# Replacements in a minibinder against a putative nickel-responsive regulator

The target is a putative nickel-responsive regulator from the PVC group.

Target sequence: MSELVRFTVSIEQPLFEQLENLVESSEYANRSEFIRDLIRSKVVAQEWQTDKVLLGTISILYDHHARGLSERLIHHQHHFCGSVMATTHVHLDEHLCAEMIMVRGRGKEISALVDRLGREKGVYHSSLAAGTTGDAVVQSEHGSGAHHKH

Starting binder: SPELADRFVARLERFLRERFGADEVEVRLVDGFTVEIRDGTILVVEVPELDDDELQALVLERMFRFIRSVIREAARRRRRRR

A model of the two together, with the target as the first chain:
């Protein structure tokens, strides 16, 4: 049985107008759903600083003709403490590759992998889309279905 | 889930053919999924099969969004090179 808590906040009118604009341009049915999801996103961001296993989406942009770069990128992934779940490789032109690497691991370890990939000579860009991935997938322990309910 | 993988492949093929024209896209299903576009763009996609359907659906959606984003950026870069 879930209980709802009601509370009131005061915010400046210009900020409220921004909130309304965000809700209207979103897929959320109402303001309450939007706000609840914002709160969940913040909770997930805090969990990124913990020992919990999370899902991360790493994007890199690099020169695939840089000497030895592909081997060094694979080396970092091979020594990653978590698991690489999926990769997508887009060859954009003779020198430019975009690659997505989806990983499962602890937030600090994922962040370190992003950092190591980005430091390699020939990598133009490295980023982590943890907030987007973590917000959508991370379930609380009570949602697992492996425990006693009722 | 093979059904989720099949739907992802169909969705991606449709997006690419609509974007580039049906005659410009060649698809090969060899140890994964490879798409070759006549402008020299090559996509190599490992389509995961995961036991958890919710996780698989999330991974596939992220893969699609990545590919779409990269294709849009590639089009922007080609305009600059002219």
């Amino acid at each position: 049985m879930s209980e709802l808590v009601r509370f009131t906040v005061s915010i400046e009118q210009p900020l409220f107008e921004q909130l309304e604009n965000l809700v209207e341009s979103s897929e959320y049915a109402n303001r309450s759903e939007f706000i609840r999801d914002l709160i969940r996103s913040k909770v997930v961001a805090q969990e990124w600083q913990t020992d919990k296993v999370l899902l991360g989406t790493i994007s890199i942009l690099y020169d695939h003709h840089a000497r030895g770069l592909s081997e060094r990128l694979i080396h970092h992934q091979h020594h990653f403490c978590g698991s690489v779940m999926a990769t997508t490789h887009v060859h954009l032109d003779e020198h430019l590759c975009a690659e997505m690497i989806m990983v499962r691991g602890r937030g600090k370890e994922i962040s370190a992998l992003v950092d190591r990939l980005g430091r390699e000579k020939g990598v133009y860009h490295s980023s982590l889309a943890a907030g987007t991935t973590g917000d959508a997938v991370v379930q609380s322990e009570h949602g697992s279905g492996a425990h006693h309910k009722h | 889930s093979p059904e989720l993988a099949d739907r992802f492949v169909a969705r991606l093929e449709r997006f690419l053919r609509e974007r580039f024209g049906a005659d410009e896209v060649e698809v090969r299903l060899v140890d994964g999924f490879t798409v070759e576009i006549r402008d020299g763009t090559i996509l190599v996609v490992e389509v995961p099969e995961l036991d958890d359907d919710e996780l698989q659906a999330l991974v596939l959606e992220r893969m699609f969004r990545f590919i779409r984003s990269v294709i849009r950026e590639a089009a922007r870069r080609r305009r600059r090179r002219r």

All structures and effects on binding described here are computed predictions, and none has been measured.

(1) I42V+L58Y is predicted to boost binding over the starting design. On binder strand 3, V42 preserves isoleucine's backbone hydrogen bond and packing with target H91. On helix 2, Y58 still meets target L55 and also reaches M102. The aromatic ring may cover this hydrophobic patch more fully, although the two replacements are not tested separately. Both are carried forward.

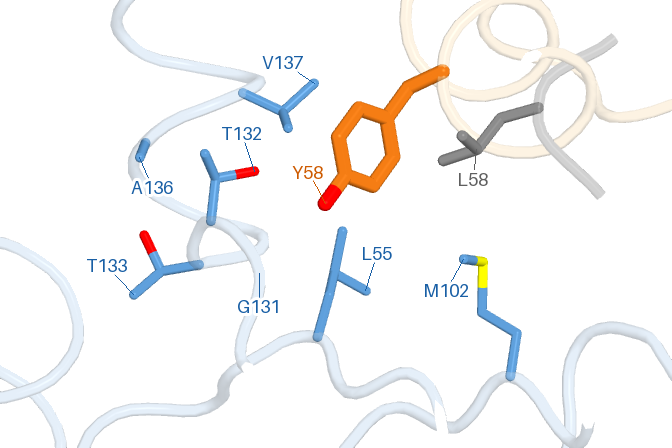
L58Y near target L55, M102 and T133, with the old side chain in gray, the new one in orange and target residues in blue. The close-ups each come from a single predicted structure, whose polar contacts are dashed; the text counts only contacts that most of the models share.

(2) F66W has a positive predicted effect relative to the best design so far. Phenylalanine on binder helix 2 lies against target strand residues T88, A98, E99 and M100. Tryptophan keeps these contacts, extends to target V90 and forms a hydrogen bond with S59. Its larger ring and NH donor probably suit a surface that combines nonpolar groups with a hydroxyl. Elsewhere, binder R78 gains a hydrogen bond to the backbone of target L92, while binder L43 loses contact with V90. W66 is retained.

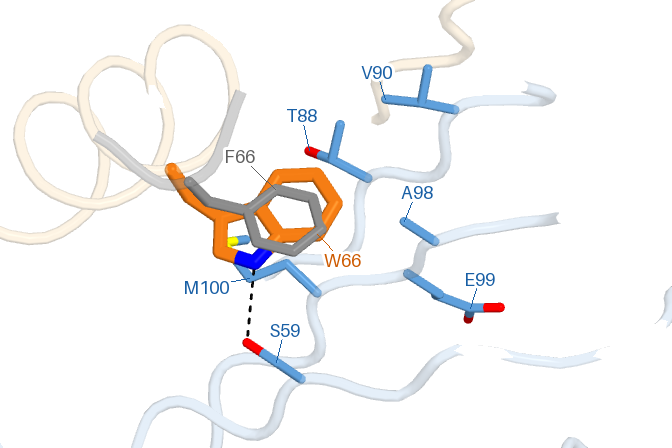
F66W among target S59, T88, V90, A98, E99 and M100.

(3) G40D+L55M is predicted to be deleterious. Binder position 40 only grazes target H91 as either residue. At binder position 55, leucine rests against target M85, whereas methionine meets target L55 and V137. Either this repacking or the loss of glycine's backbone freedom could be responsible, and neither replacement is kept.

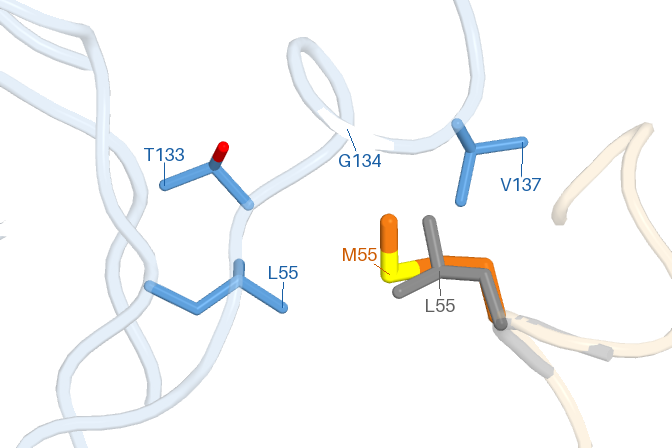
Binder L55M near target L55, T133 and V137, with the old binder superimposed on the new pose.

(4) E46D+D52E is predicted to be neutral. Binder D46 maintains backbone pairing with target T87, but the shorter side chain loses glutamate's additional hydrogen bond to that residue. Binder loop position 52, previously without a stable contact, now brushes target V138, and binder R68 gains a salt bridge to target E27. These changes may be minor or may offset one another. The variant is not adopted.

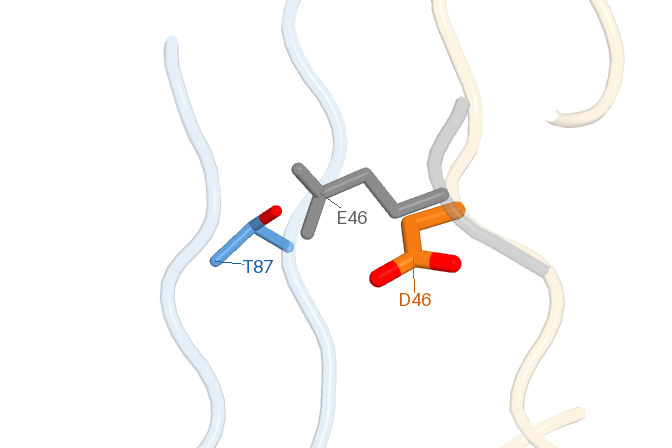
E46D beside target T87.

(5) For P48L, the predicted effect is negative. Proline in the binder loop sits against target A86, while leucine instead contacts M85 and forms a backbone hydrogen bond with it. The added bond evidently does not compensate, perhaps because proline both fits against A86 and restrains the loop in a suitable shape. P48 stays.

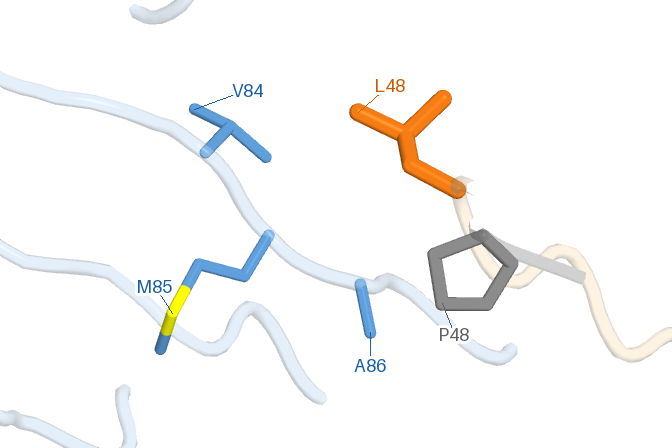
P48L alongside target V84, M85 and A86.

(6) V45N+E54L leaves predicted binding about the same. Binder position 45 gives up its marginal contacts with target T87 and T88. Position 54, unengaged as glutamate, now places leucine against target R40 and V43. The pose shifts, bringing binder L55 onto target V44 and W48, and binder A57 onto target R40. Meanwhile, binder V42 and V44 lose their backbone hydrogen bonds to target H91 and H89. New helix packing appears to make up for lost strand pairing without a net gain, and the variant is set aside.

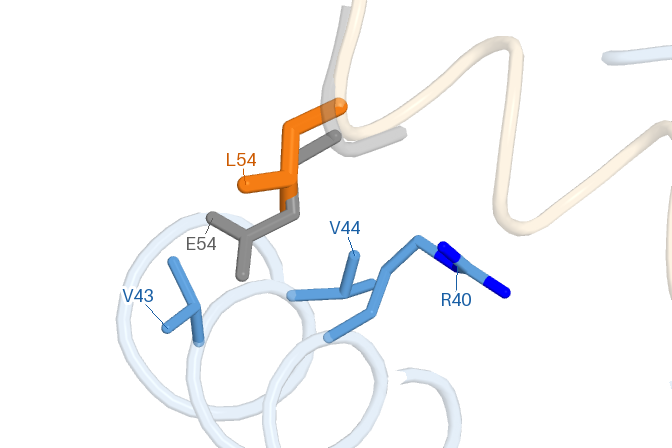
E54L near target R40, V43 and V44, with the old binder superimposed on the new pose.

(7) R72A has essentially no predicted effect. The arginine on binder helix 2 makes only glancing contact with target E27, and alanine has no persistent partner. This side chain therefore seems to contribute little. The best design so far keeps R72.

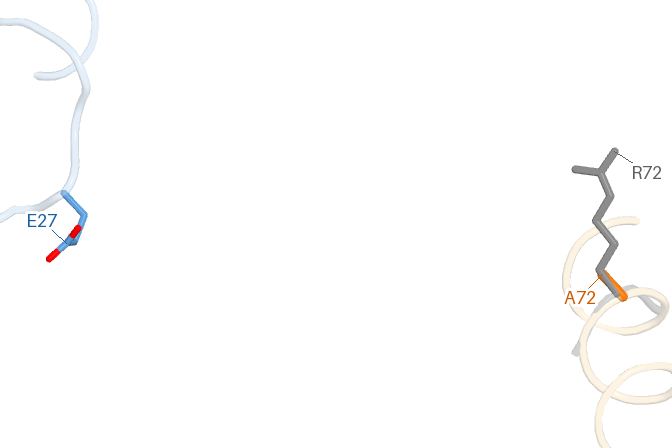
R72A near target E27.

(8) V42G+W66F is predicted to destabilize the complex. Binder G42 preserves the backbone hydrogen bond to target H91 but has no side chain to lay against it. Returning to phenylalanine at binder position 66 removes the hydrogen bond to target S59 and the contact with V90. Variant 2 suggests that this reversal is costly, and a flexible glycine in the strand may add to the loss. V42 and W66 remain.

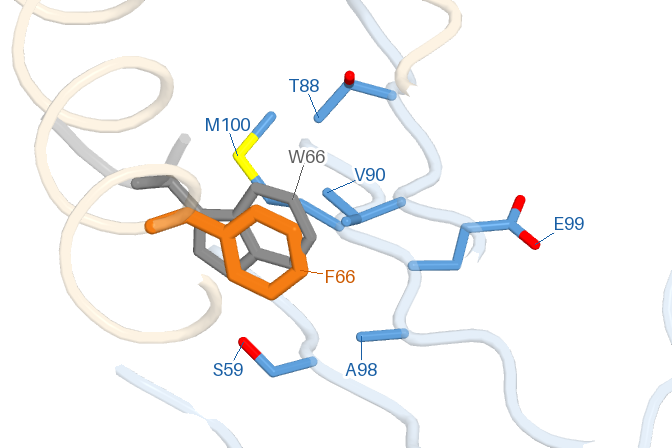
W66F among target S59, T88, V90, A98, E99 and M100.

(9) The predicted effect of D52E+R78K is neutral. Binder E52 again reaches just to the edge of target V138, where aspartate has no lasting contact. Lysine at binder position 78 does not reproduce arginine's hydrogen bond to the backbone of target L92, which suggests that this bond is dispensable. Neither replacement is carried forward.

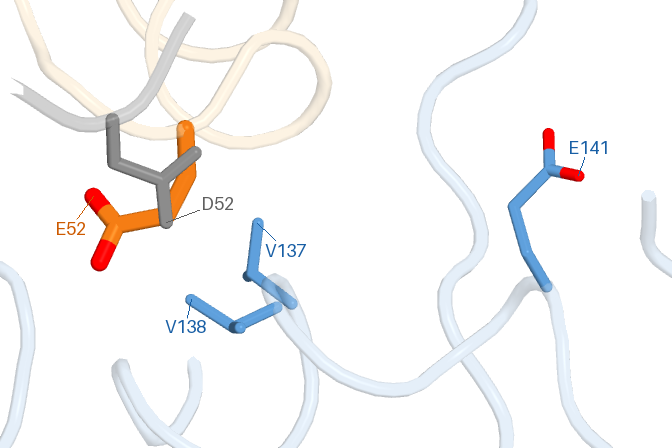
D52E near target V137, V138 and E141.

(10) With D52N+S69H, predicted binding is largely unchanged. Binder N52 gains a faint contact with target V137, which binder L55 now also engages. Binder H69 loses serine's slight contact with target E27. Both replaced positions appear peripheral in this design, and the variant is not retained.

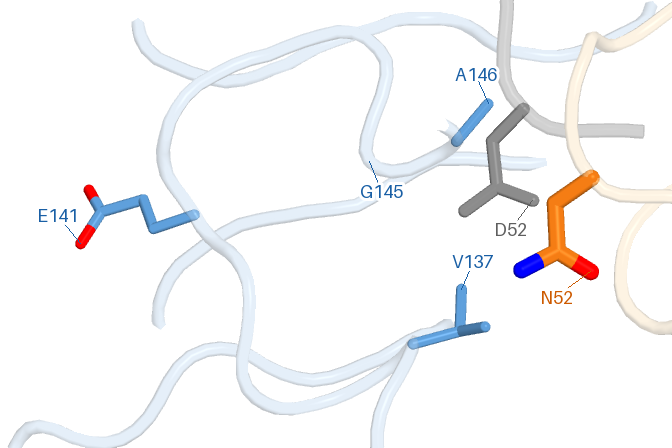
D52N near target V137, E141, G145 and A146.

(11) V44E+A74Q is predicted to be beneficial. Binder E44 keeps the backbone pairing with target H89, but whereas valine leans on H89, glutamate lies against H91 and hydrogen-bonds to it. On binder helix 2, alanine scarcely reaches target L92, while Q74 contacts it and forms a hydrogen bond to its backbone. Both longer polar side chains thus find partners that their predecessors cannot bond with, a plausible source of the joint gain. Binder L43 also regains target V90, and binder R68 forms a salt bridge with target E27. This variant becomes the best design so far.

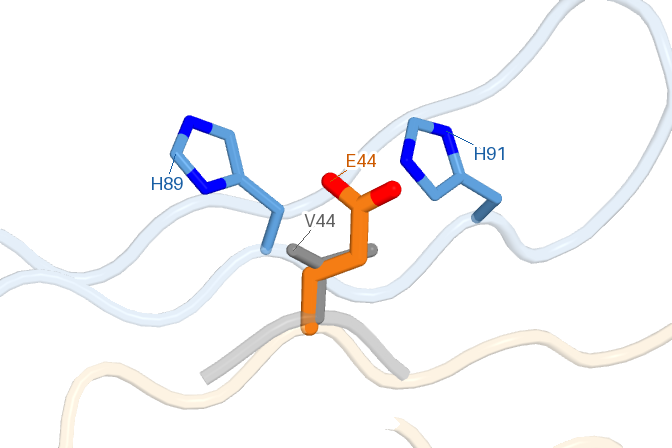
V44E beside target H89 and H91.

(12) R72Q is predicted to be neutral. In the best design so far, binder R72 forms a salt bridge with target E27. Glutamine makes no stable contact, and the bridge from binder R68 to E27 disappears as well. In line with variant 7, charge pairing with this target loop seems to add little, possibly because water competes for these groups. R72 is left in place.

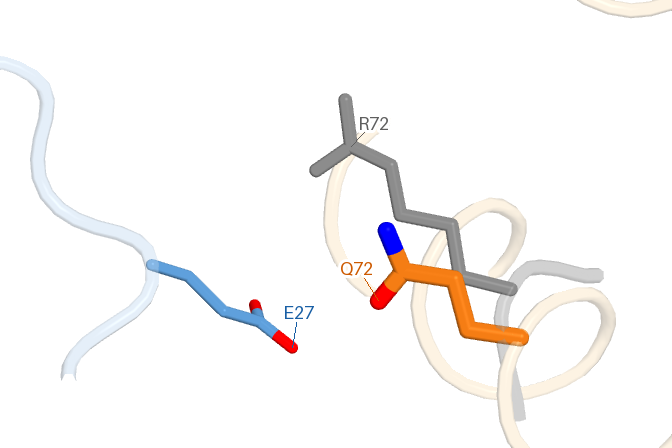
R72Q near target E27.

(13) E44R is predicted to diminish binding. Binder R44 preserves the backbone bond to target H89, but its side chain settles against H89, giving up glutamate's hydrogen bond and packing with H91. A carboxylate can accept a hydrogen bond from histidine, which the arginine side chain cannot. This single replacement supports a role for the H91 interaction, and E44 is kept.

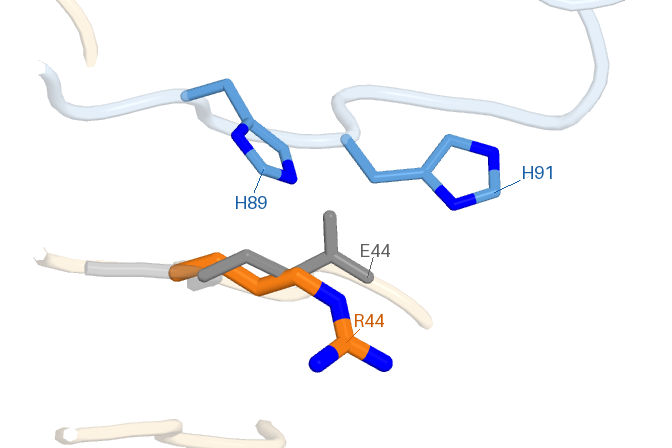
E44R beside target H89 and H91.

(14) L55I+Q74M has a negative predicted effect. Binder L55 now rests against target L55, whereas isoleucine only skims target M85, perhaps because it branches closer to the helix backbone. Binder M74 retains contact with target L92 but lacks the amide that bonds to its backbone. The salt bridge from binder R68 to target E27 is also lost, although variant 12 suggests this matters little. Either replacement could account for the decline, and both are discarded.

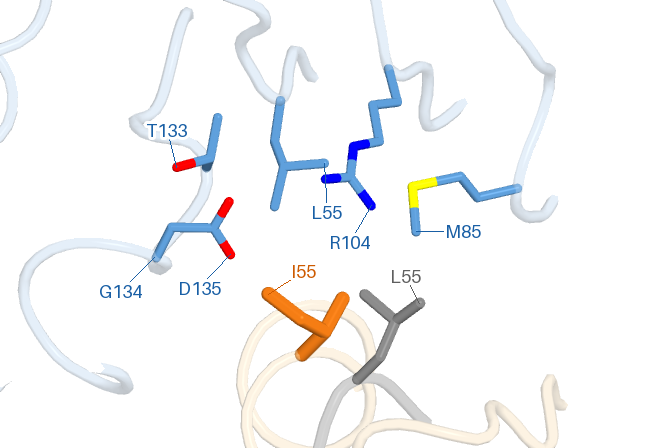
Binder L55I near target L55, M85, R104 and T133.

(15) E46R+P48L is predicted to be strongly deleterious. Binder R46 keeps backbone pairing with target T87 but loses glutamate's further hydrogen bonds to that residue's side chain and backbone. Binder L48 again exchanges target A86 for M85, a change already unfavorable in variant 5. The disruption extends along the strand, as binder L43 loses target V90 and binder E44 loses its hold on target H91. This spread may explain the size of the effect. The variant is rejected.

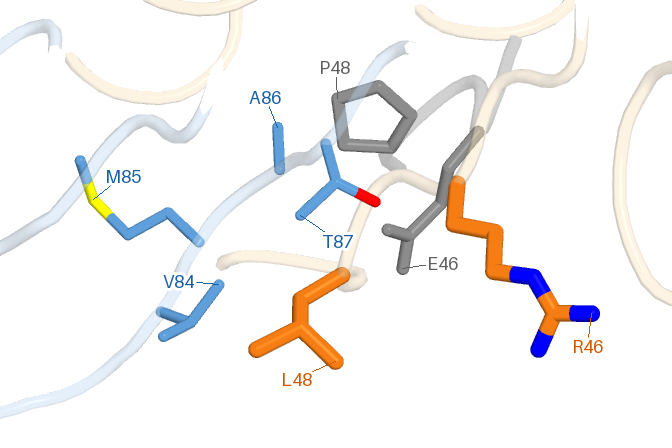
E46R+P48L along target V84, M85, A86 and T87.

(16) T41L+Y58H is predicted to destabilize the complex substantially. Binder T41 only brushes target V90, H91 and L92, while leucine makes fuller contact with L92. At binder position 58, tyrosine covers target L55, M102 and T133, but histidine engages only T132. Binder L50 gains contact with target M85, and binder E44 loses its hydrogen bond to target H91. The smaller, more polar ring probably suits the hydrophobic patch poorly, although a cost from T41L cannot be excluded. Neither replacement is adopted.

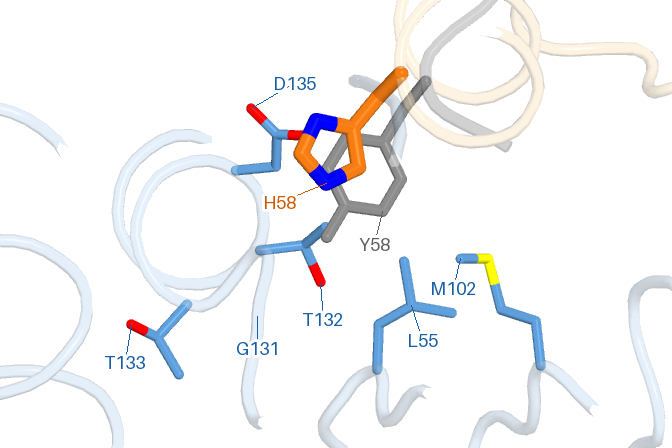
Y58H near target L55, M102, T132 and T133.

The best design overall is variant 11, which carries I42V+V44E+L58Y+F66W+A74Q relative to the start. It is predicted to bind far better than the starting design, and its interface is modeled with confidence.

Final binder: SPELADRFVARLERFLRERFGADEVEVRLVDGFTVEIRDGTVLEVEVPELDDDELQAYVLERMFRWIRSVIREQARRRRRRR

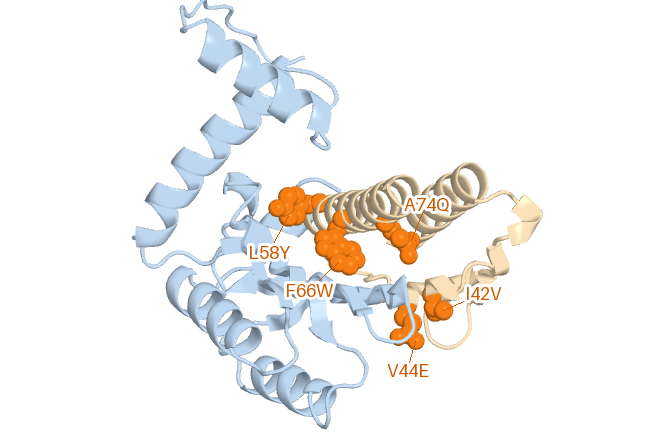
The final complex, with the target in pale blue, the binder in pale orange and side chains that differ from the start as orange spheres.

The predictions favor a binder that pairs its backbone with target H91, H89 and T87 through positions 42, 44 and 46, while laying a helix across the adjoining strands. Along the paired segment, the preferred design has valine at 42, leucine at 43 against target V90, glutamate at 44 to bond with target H91, and proline at 48 against target A86. Position 46 appears to accept either acidic residue.

On the helix, the clearest preference is for tryptophan at 66, which combines broad packing with a hydrogen bond to target S59. Paired replacements also support leucine at 55, tyrosine at 58 over target L55 and M102, and glutamine at 74 to reach the backbone of target L92. Binder V59, M63, I67 and V70 supply further hydrophobic contacts but are not varied. Positions 52, 69, 72 and 78 tolerate the replacements tried, and salt bridges to target E27 bring little predicted benefit.

The predictions disfavor arginine at 44, leucine at 48 and a return to phenylalanine at 66. With less certainty, because each comes with a second replacement, they also argue against glycine at 42, arginine at 46, methionine or isoleucine at 55, histidine at 58 and methionine at 74.